Side-chain replacements in a minibinder against a Streptomyces RelE family toxin

The target was a RelE family toxin from a type II toxin-antitoxin system of Streptomyces, possibly a single domain of the full protein. Its binding site combined a helical surface, where hydrophobic side chains lay among polar and charged ones, with a strand and loop at the amino terminus.

Target sequence: MSRIDFEPAARRYLSDRFKTDPAGVQQLLDSVNLLPGNPRPDGAFAMGSDRFRIRIGFYRVIYVVKQHKPVVLLVEHVGHANRP

Starting sequence of the 87-residue minibinder: MAELLRALAKLSPRQVEEASKELSPLLKDYEKAMDAGDKKKMSEVMDKAAKIIAKYTGISYENAKKIYKAAPKNFYTLLMVIFGEPD

All structures and outcomes described here were computed, and none was measured in an experiment.

In the starting complex, the binder's fifth helix laid Thr77, Leu78, Met80, Val81 and Ile82 across a patch formed by target Phe6, Leu14, Ser15, Phe18 and Leu29. Leu5, Leu8 and Ala9 of the binder's first helix also met target Phe18, while its second and third helices reached target Met1 and Arg3. Each candidate was made from, and compared with, the best design up to that point, called the parent sequence.

The first candidate carried L8F, and computed binding went down sharply. Binder Leu8 had rested against target Phe18, but with phenylalanine in its place the binder could not be positioned reliably. An aromatic ring is broader and less adaptable than a leucine side chain, so it may have been too bulky for this space.

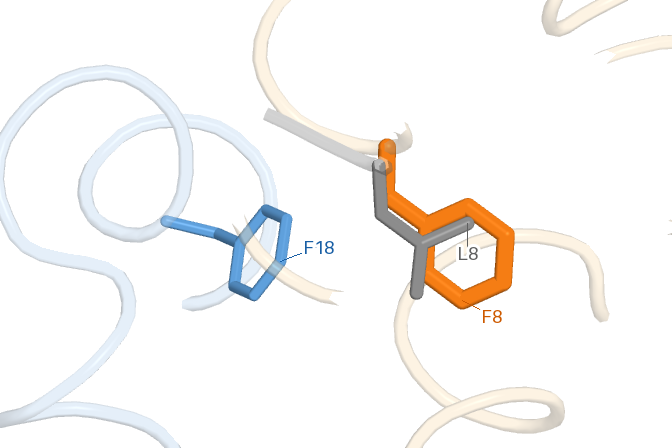
The L8F replacement beside target Phe18, with the old side chain in gray, the new one in orange and the target residue in blue. These views use one predicted model apiece and draw its polar contacts as dashes; the text follows the consensus of the predictions, so the two can differ.

The pair A9R/L78A was predicted to destabilize the complex severely. Binder Ala9 had touched target Phe18 and Pro22, and binder Leu78 had lain against target Phe18 and Leu29. No dependable binding geometry emerged for the candidate. Arginine could have crowded a tight nonpolar contact, and alanine could have left a cavity, but their effects could not be separated.

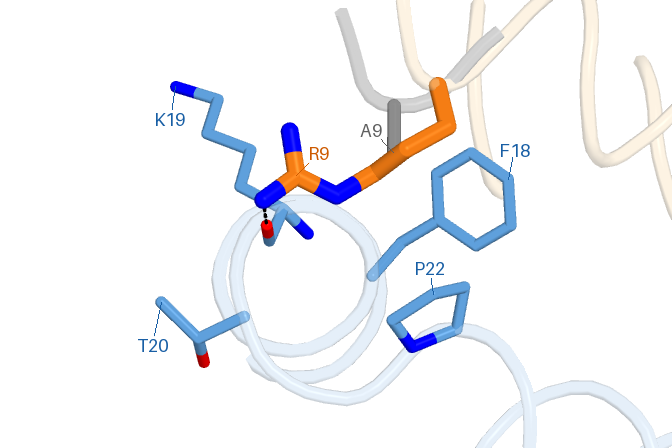
The A9R replacement with target Phe18, Lys19, Thr20 and Pro22.

With L8I/P86A, computed binding stayed about level. Binder Ile8 kept the contact with target Phe18, while Ala86, in the binder's terminal loop, lost proline's glancing approach to target Arg11. Elsewhere, binder Ile82 gained contact with target Ser15, and binder Lys39 lost contact with target Met1. Position 8 appeared to accept another aliphatic side chain of the same size, although neither replacement was kept.

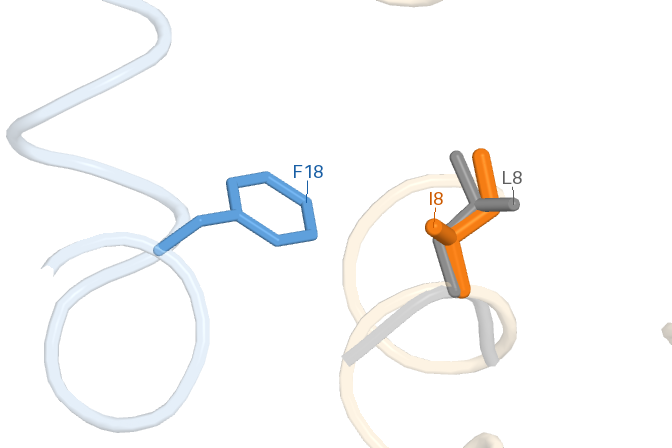
The L8I replacement next to target Phe18.

G37E was computed to be essentially neutral. Gly37, in a binder loop, had only grazed target Met1, whereas glutamate formed a hydrogen bond to that residue's backbone. A bond to a chain end, in competition with water, may be worth little, and the parent sequence was retained.

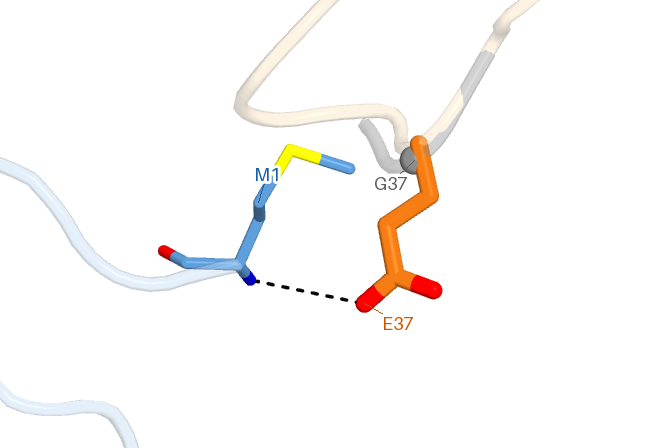
The G37E replacement and target Met1.

The replacement I82T was predicted to weaken binding greatly. Ile82, at the end of the binder's fifth helix, had leaned on target Phe18, and the threonine candidate had no well-defined placement on the target. A smaller side chain bearing a hydroxyl group probably made a poor cover for the aromatic ring.

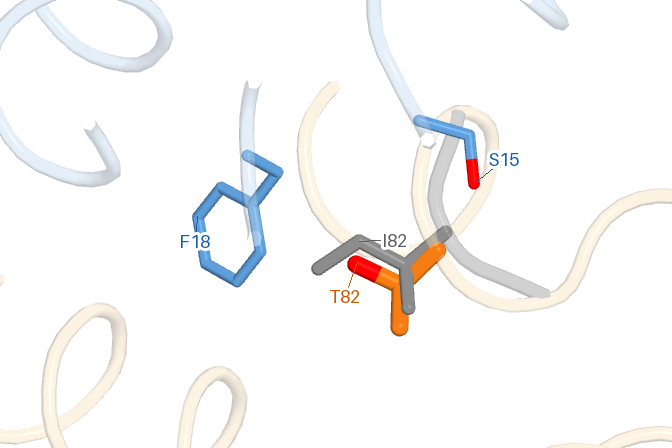
The I82T variant laid onto the parent's pose, with target Ser15 and Phe18.

At the same position, I82L was predicted to strengthen binding. Leucine preserved the contact with target Phe18 and also reached target Ser15. It has the volume of isoleucine but branches farther from the backbone, which may have suited both the helix and the surface opposite. This candidate became the parent sequence.

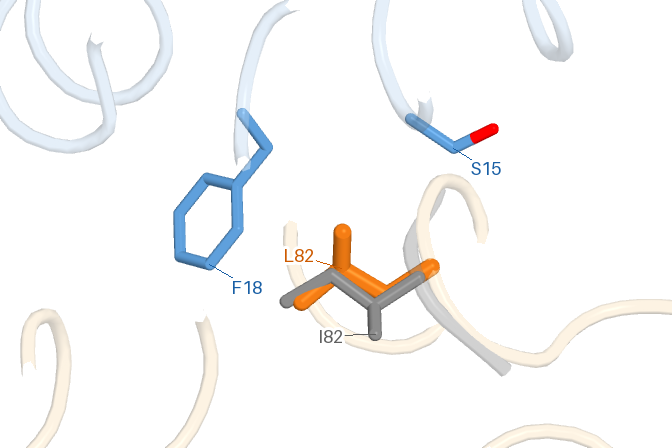
The I82L replacement with target Ser15 and Phe18.

K41R left the predicted stability of the complex about where it had been. Neither lysine nor arginine at this position in the binder's third helix made a lasting contact with the target, and the charge was conserved. The replacement was not carried forward.

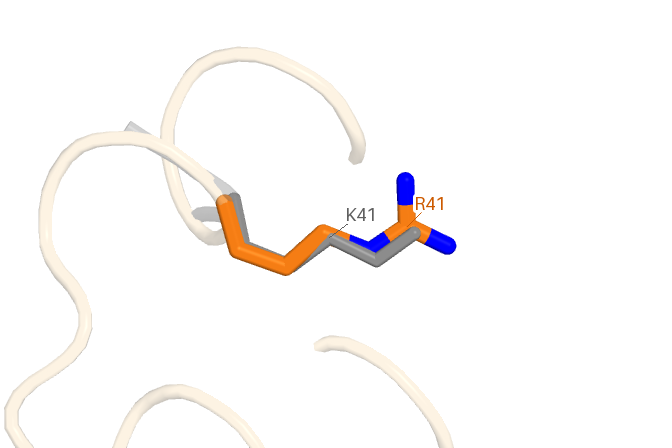
The K41R replacement, with no target residue near enough to be drawn.

For L78V, computed binding went down steeply. Binder Leu78 had spanned target Phe18 and Leu29, and with valine the arrangement of the two proteins became uncertain. Valine is shorter and less suited to a helix, so it plausibly failed to fill that space. The result suggested that losing Leu78 could have been enough to account for A9R/L78A, although it did not show that arginine at binder position 9 was harmless.

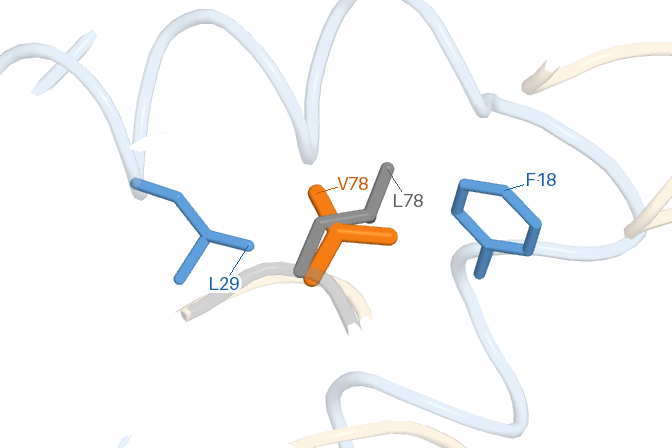
The L78V replacement with target Phe18 and Leu29.

P86D was computed to be favorable. Where proline in the binder's terminal loop had merely brushed target Arg11, aspartate formed salt bridges with target Arg11 and Arg12 and lay against target Pro8. A hydrogen bond also appeared between binder Lys73 and target Ser2. Alanine here had brought no gain in L8I/P86A, so the benefit probably came from placing a negative charge by the arginines more than from removing proline. Asp86 joined Leu82 in the parent sequence.

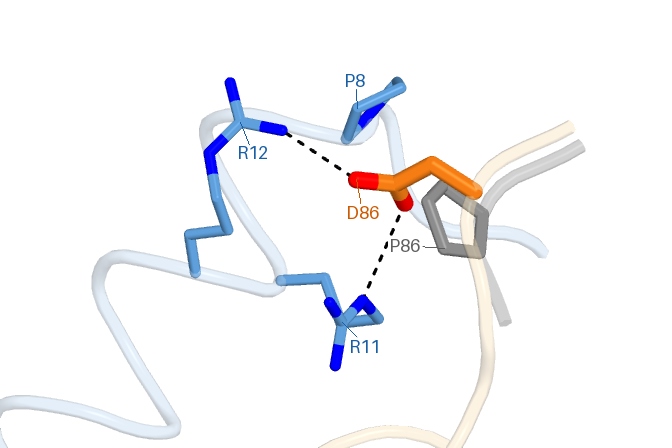
The P86D replacement with target Pro8, Arg11 and Arg12.

Together, A2S/L5T were predicted to stabilize the complex. In the binder's first helix, Thr5 retained leucine's contacts with target Phe18, Pro22 and Gln26 and added a hydrogen bond to Gln26. Binder Ser2 came marginally within reach of the same glutamine, whereas alanine had made no regular contact. Threonine, with both a methyl and a hydroxyl group, seemed suited to this boundary between nonpolar and polar surface, but neither replacement was tested alone. Both were carried forward.

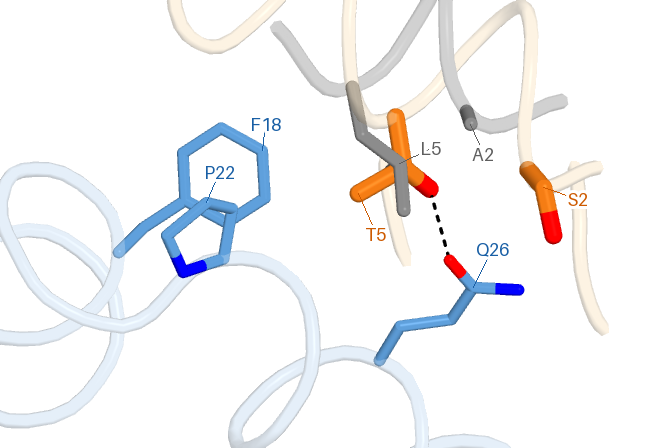
The A2S/L5T replacements with target Phe18, Pro22 and Gln26.

M34I made no appreciable difference to computed binding. Met34 in the binder's second helix had contacted target Met1, and isoleucine touched both that residue and target Arg3. The added contact brought no evident benefit, and methionine stayed.

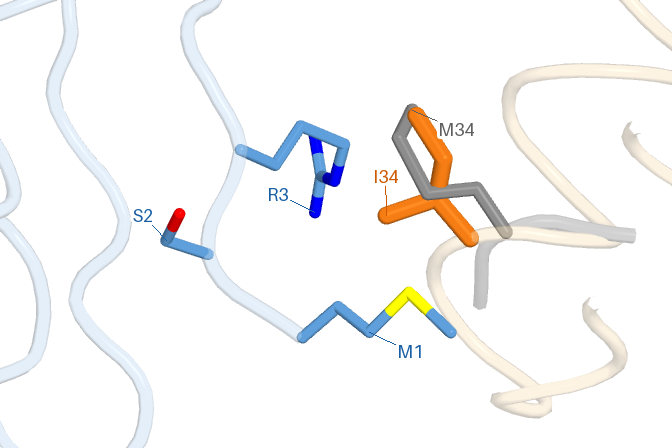
The M34I replacement with target Met1, Ser2 and Arg3.

L8R was computed to be highly unfavorable. In place of a complex with binder Leu8 against target Phe18, the prediction gave no trustworthy arrangement. Arginine can stack on aromatic rings, but its length and charge were probably ill suited to a position that had accommodated leucine and isoleucine.

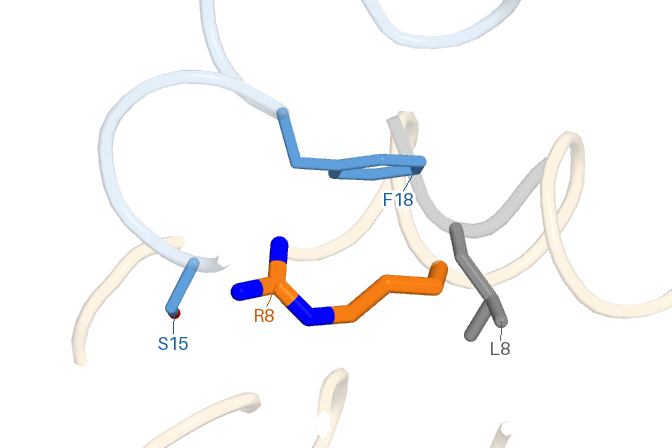
The L8R replacement with target Ser15 and Phe18.

With E31Y, computed binding went up. Glu31 in the binder's second helix had formed a salt bridge with target Arg3, but it also sat close to the like charge of target Asp5. Tyrosine lay against both strand residues and formed hydrogen bonds with them. Relief of the repulsion, together with the broad surface of the ring, probably outweighed the lost salt bridge, especially as binder Asp35 could still pair with target Arg3. Tyr31 entered the parent sequence.

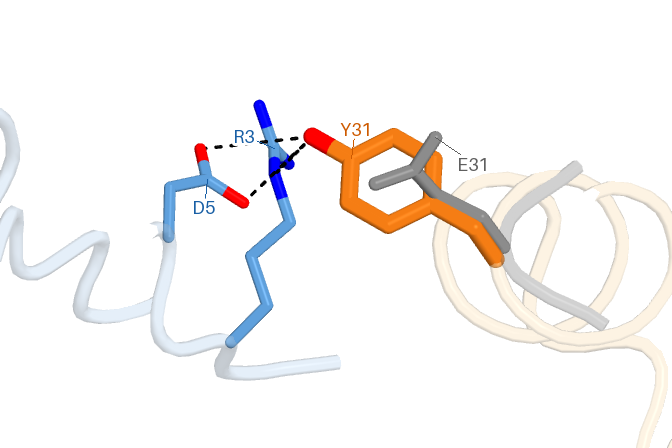
The E31Y replacement with target Arg3 and Asp5.

M1I, at the binder's own amino terminus, was predicted to weaken binding. Methionine had hardly reached target Gln26, while isoleucine settled against it. The contacts did not explain the loss, and the replacement was dropped.

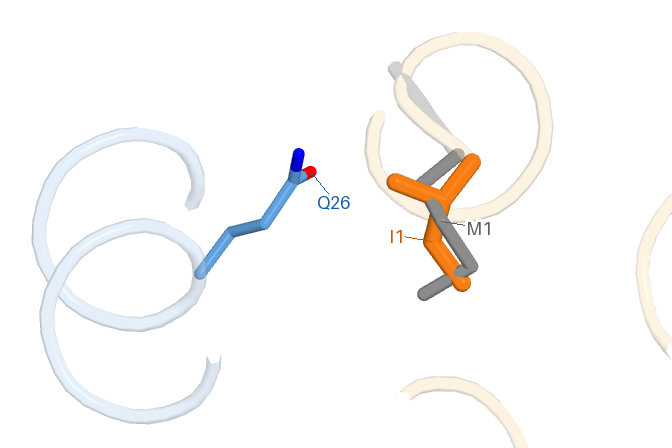
The binder's M1I replacement beside target Gln26.

The combination V16E/V81F was predicted to destabilize the complex greatly. Binder Val81 had nestled among target Phe6, Leu14, Ser15 and Leu29, with a backbone hydrogen bond to target Arg11, while Val16 in the binder's second helix had no persistent target contact. The candidate could not be placed with confidence. Phenylalanine may have overfilled the hollow, or glutamate may have disturbed the binder's own fold, and the pairing left the cause unresolved.

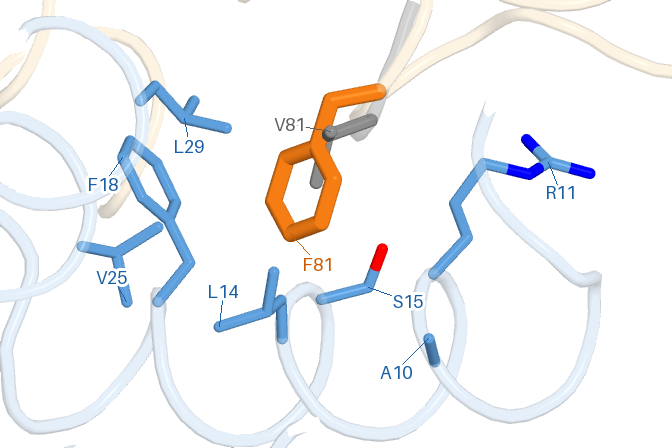
The V81F replacement among target residues including Arg11, Leu14, Ser15, Phe18 and Leu29.

L8Y sent computed binding far down. The parent's Leu8 lay against target Phe18, whereas the tyrosine candidate yielded no reliable bound structure. Phenylalanine, arginine and tyrosine had all fared badly here despite their different polarities, which pointed to size and shape as the likely constraint.

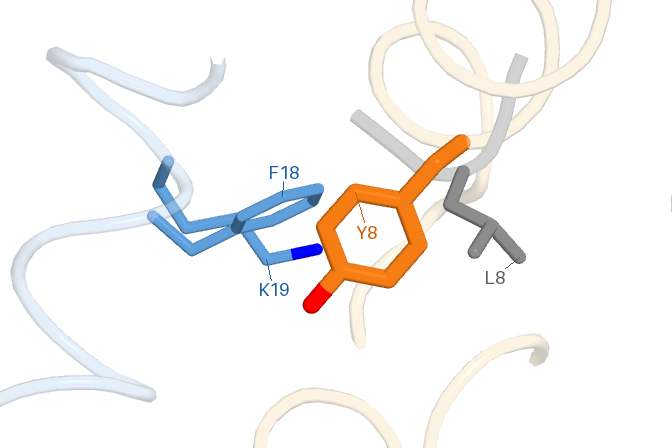
The L8Y variant laid onto the parent's pose, with target Phe18 and Lys19.

The best design overall was the parent sequence established by E31Y, carrying A2S/L5T/E31Y/I82L/P86D. Its computed binding was far more favorable than that of the starting design, and its interface was predicted with confidence.

Final sequence: MSELTRALAKLSPRQVEEASKELSPLLKDYYKAMDAGDKKKMSEVMDKAAKIIAKYTGISYENAKKIYKAAPKNFYTLLMVLFGEDD

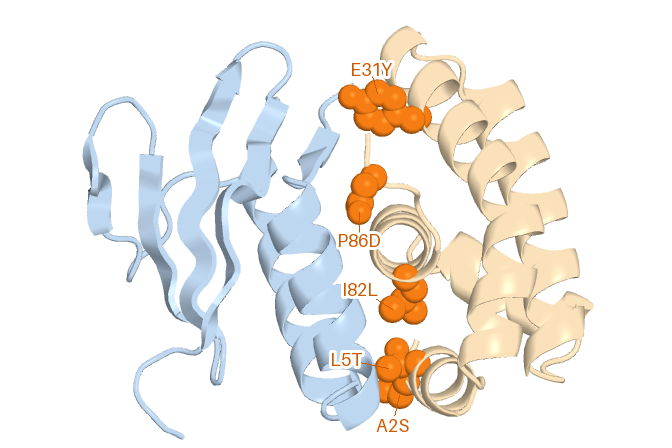
The whole final complex, with the target in pale blue, the binder in pale orange and the side chains that differ from the start as orange spheres.

The predictions favored a binder that covered target Phe18 and the neighboring hydrophobic patch with closely fitted aliphatic side chains: leucine or isoleucine at binder position 8, and leucine at 78 and 82. Binder Ala9 and Val81 belonged to the same core, although the case for keeping them small rested on paired replacements. Binder Asn74 and Thr77, which were never varied, supplied hydrogen bonds in the region of target Asp30 and Asn33.

Around that core, the predictions favored polar groups matched to their surroundings: aspartate at binder position 86 for target Arg11 and Arg12, tyrosine at 31 across the opposite charges of target Arg3 and Asp5, and threonine at 5 together with serine at 2 near target Gln26. They argued against aromatic residues or arginine at binder position 8, shorter side chains at 78, threonine at 82 and, less strongly, isoleucine at 1. Extra contacts with the target's amino-terminal segment from binder positions 34 and 37 made little difference to computed binding.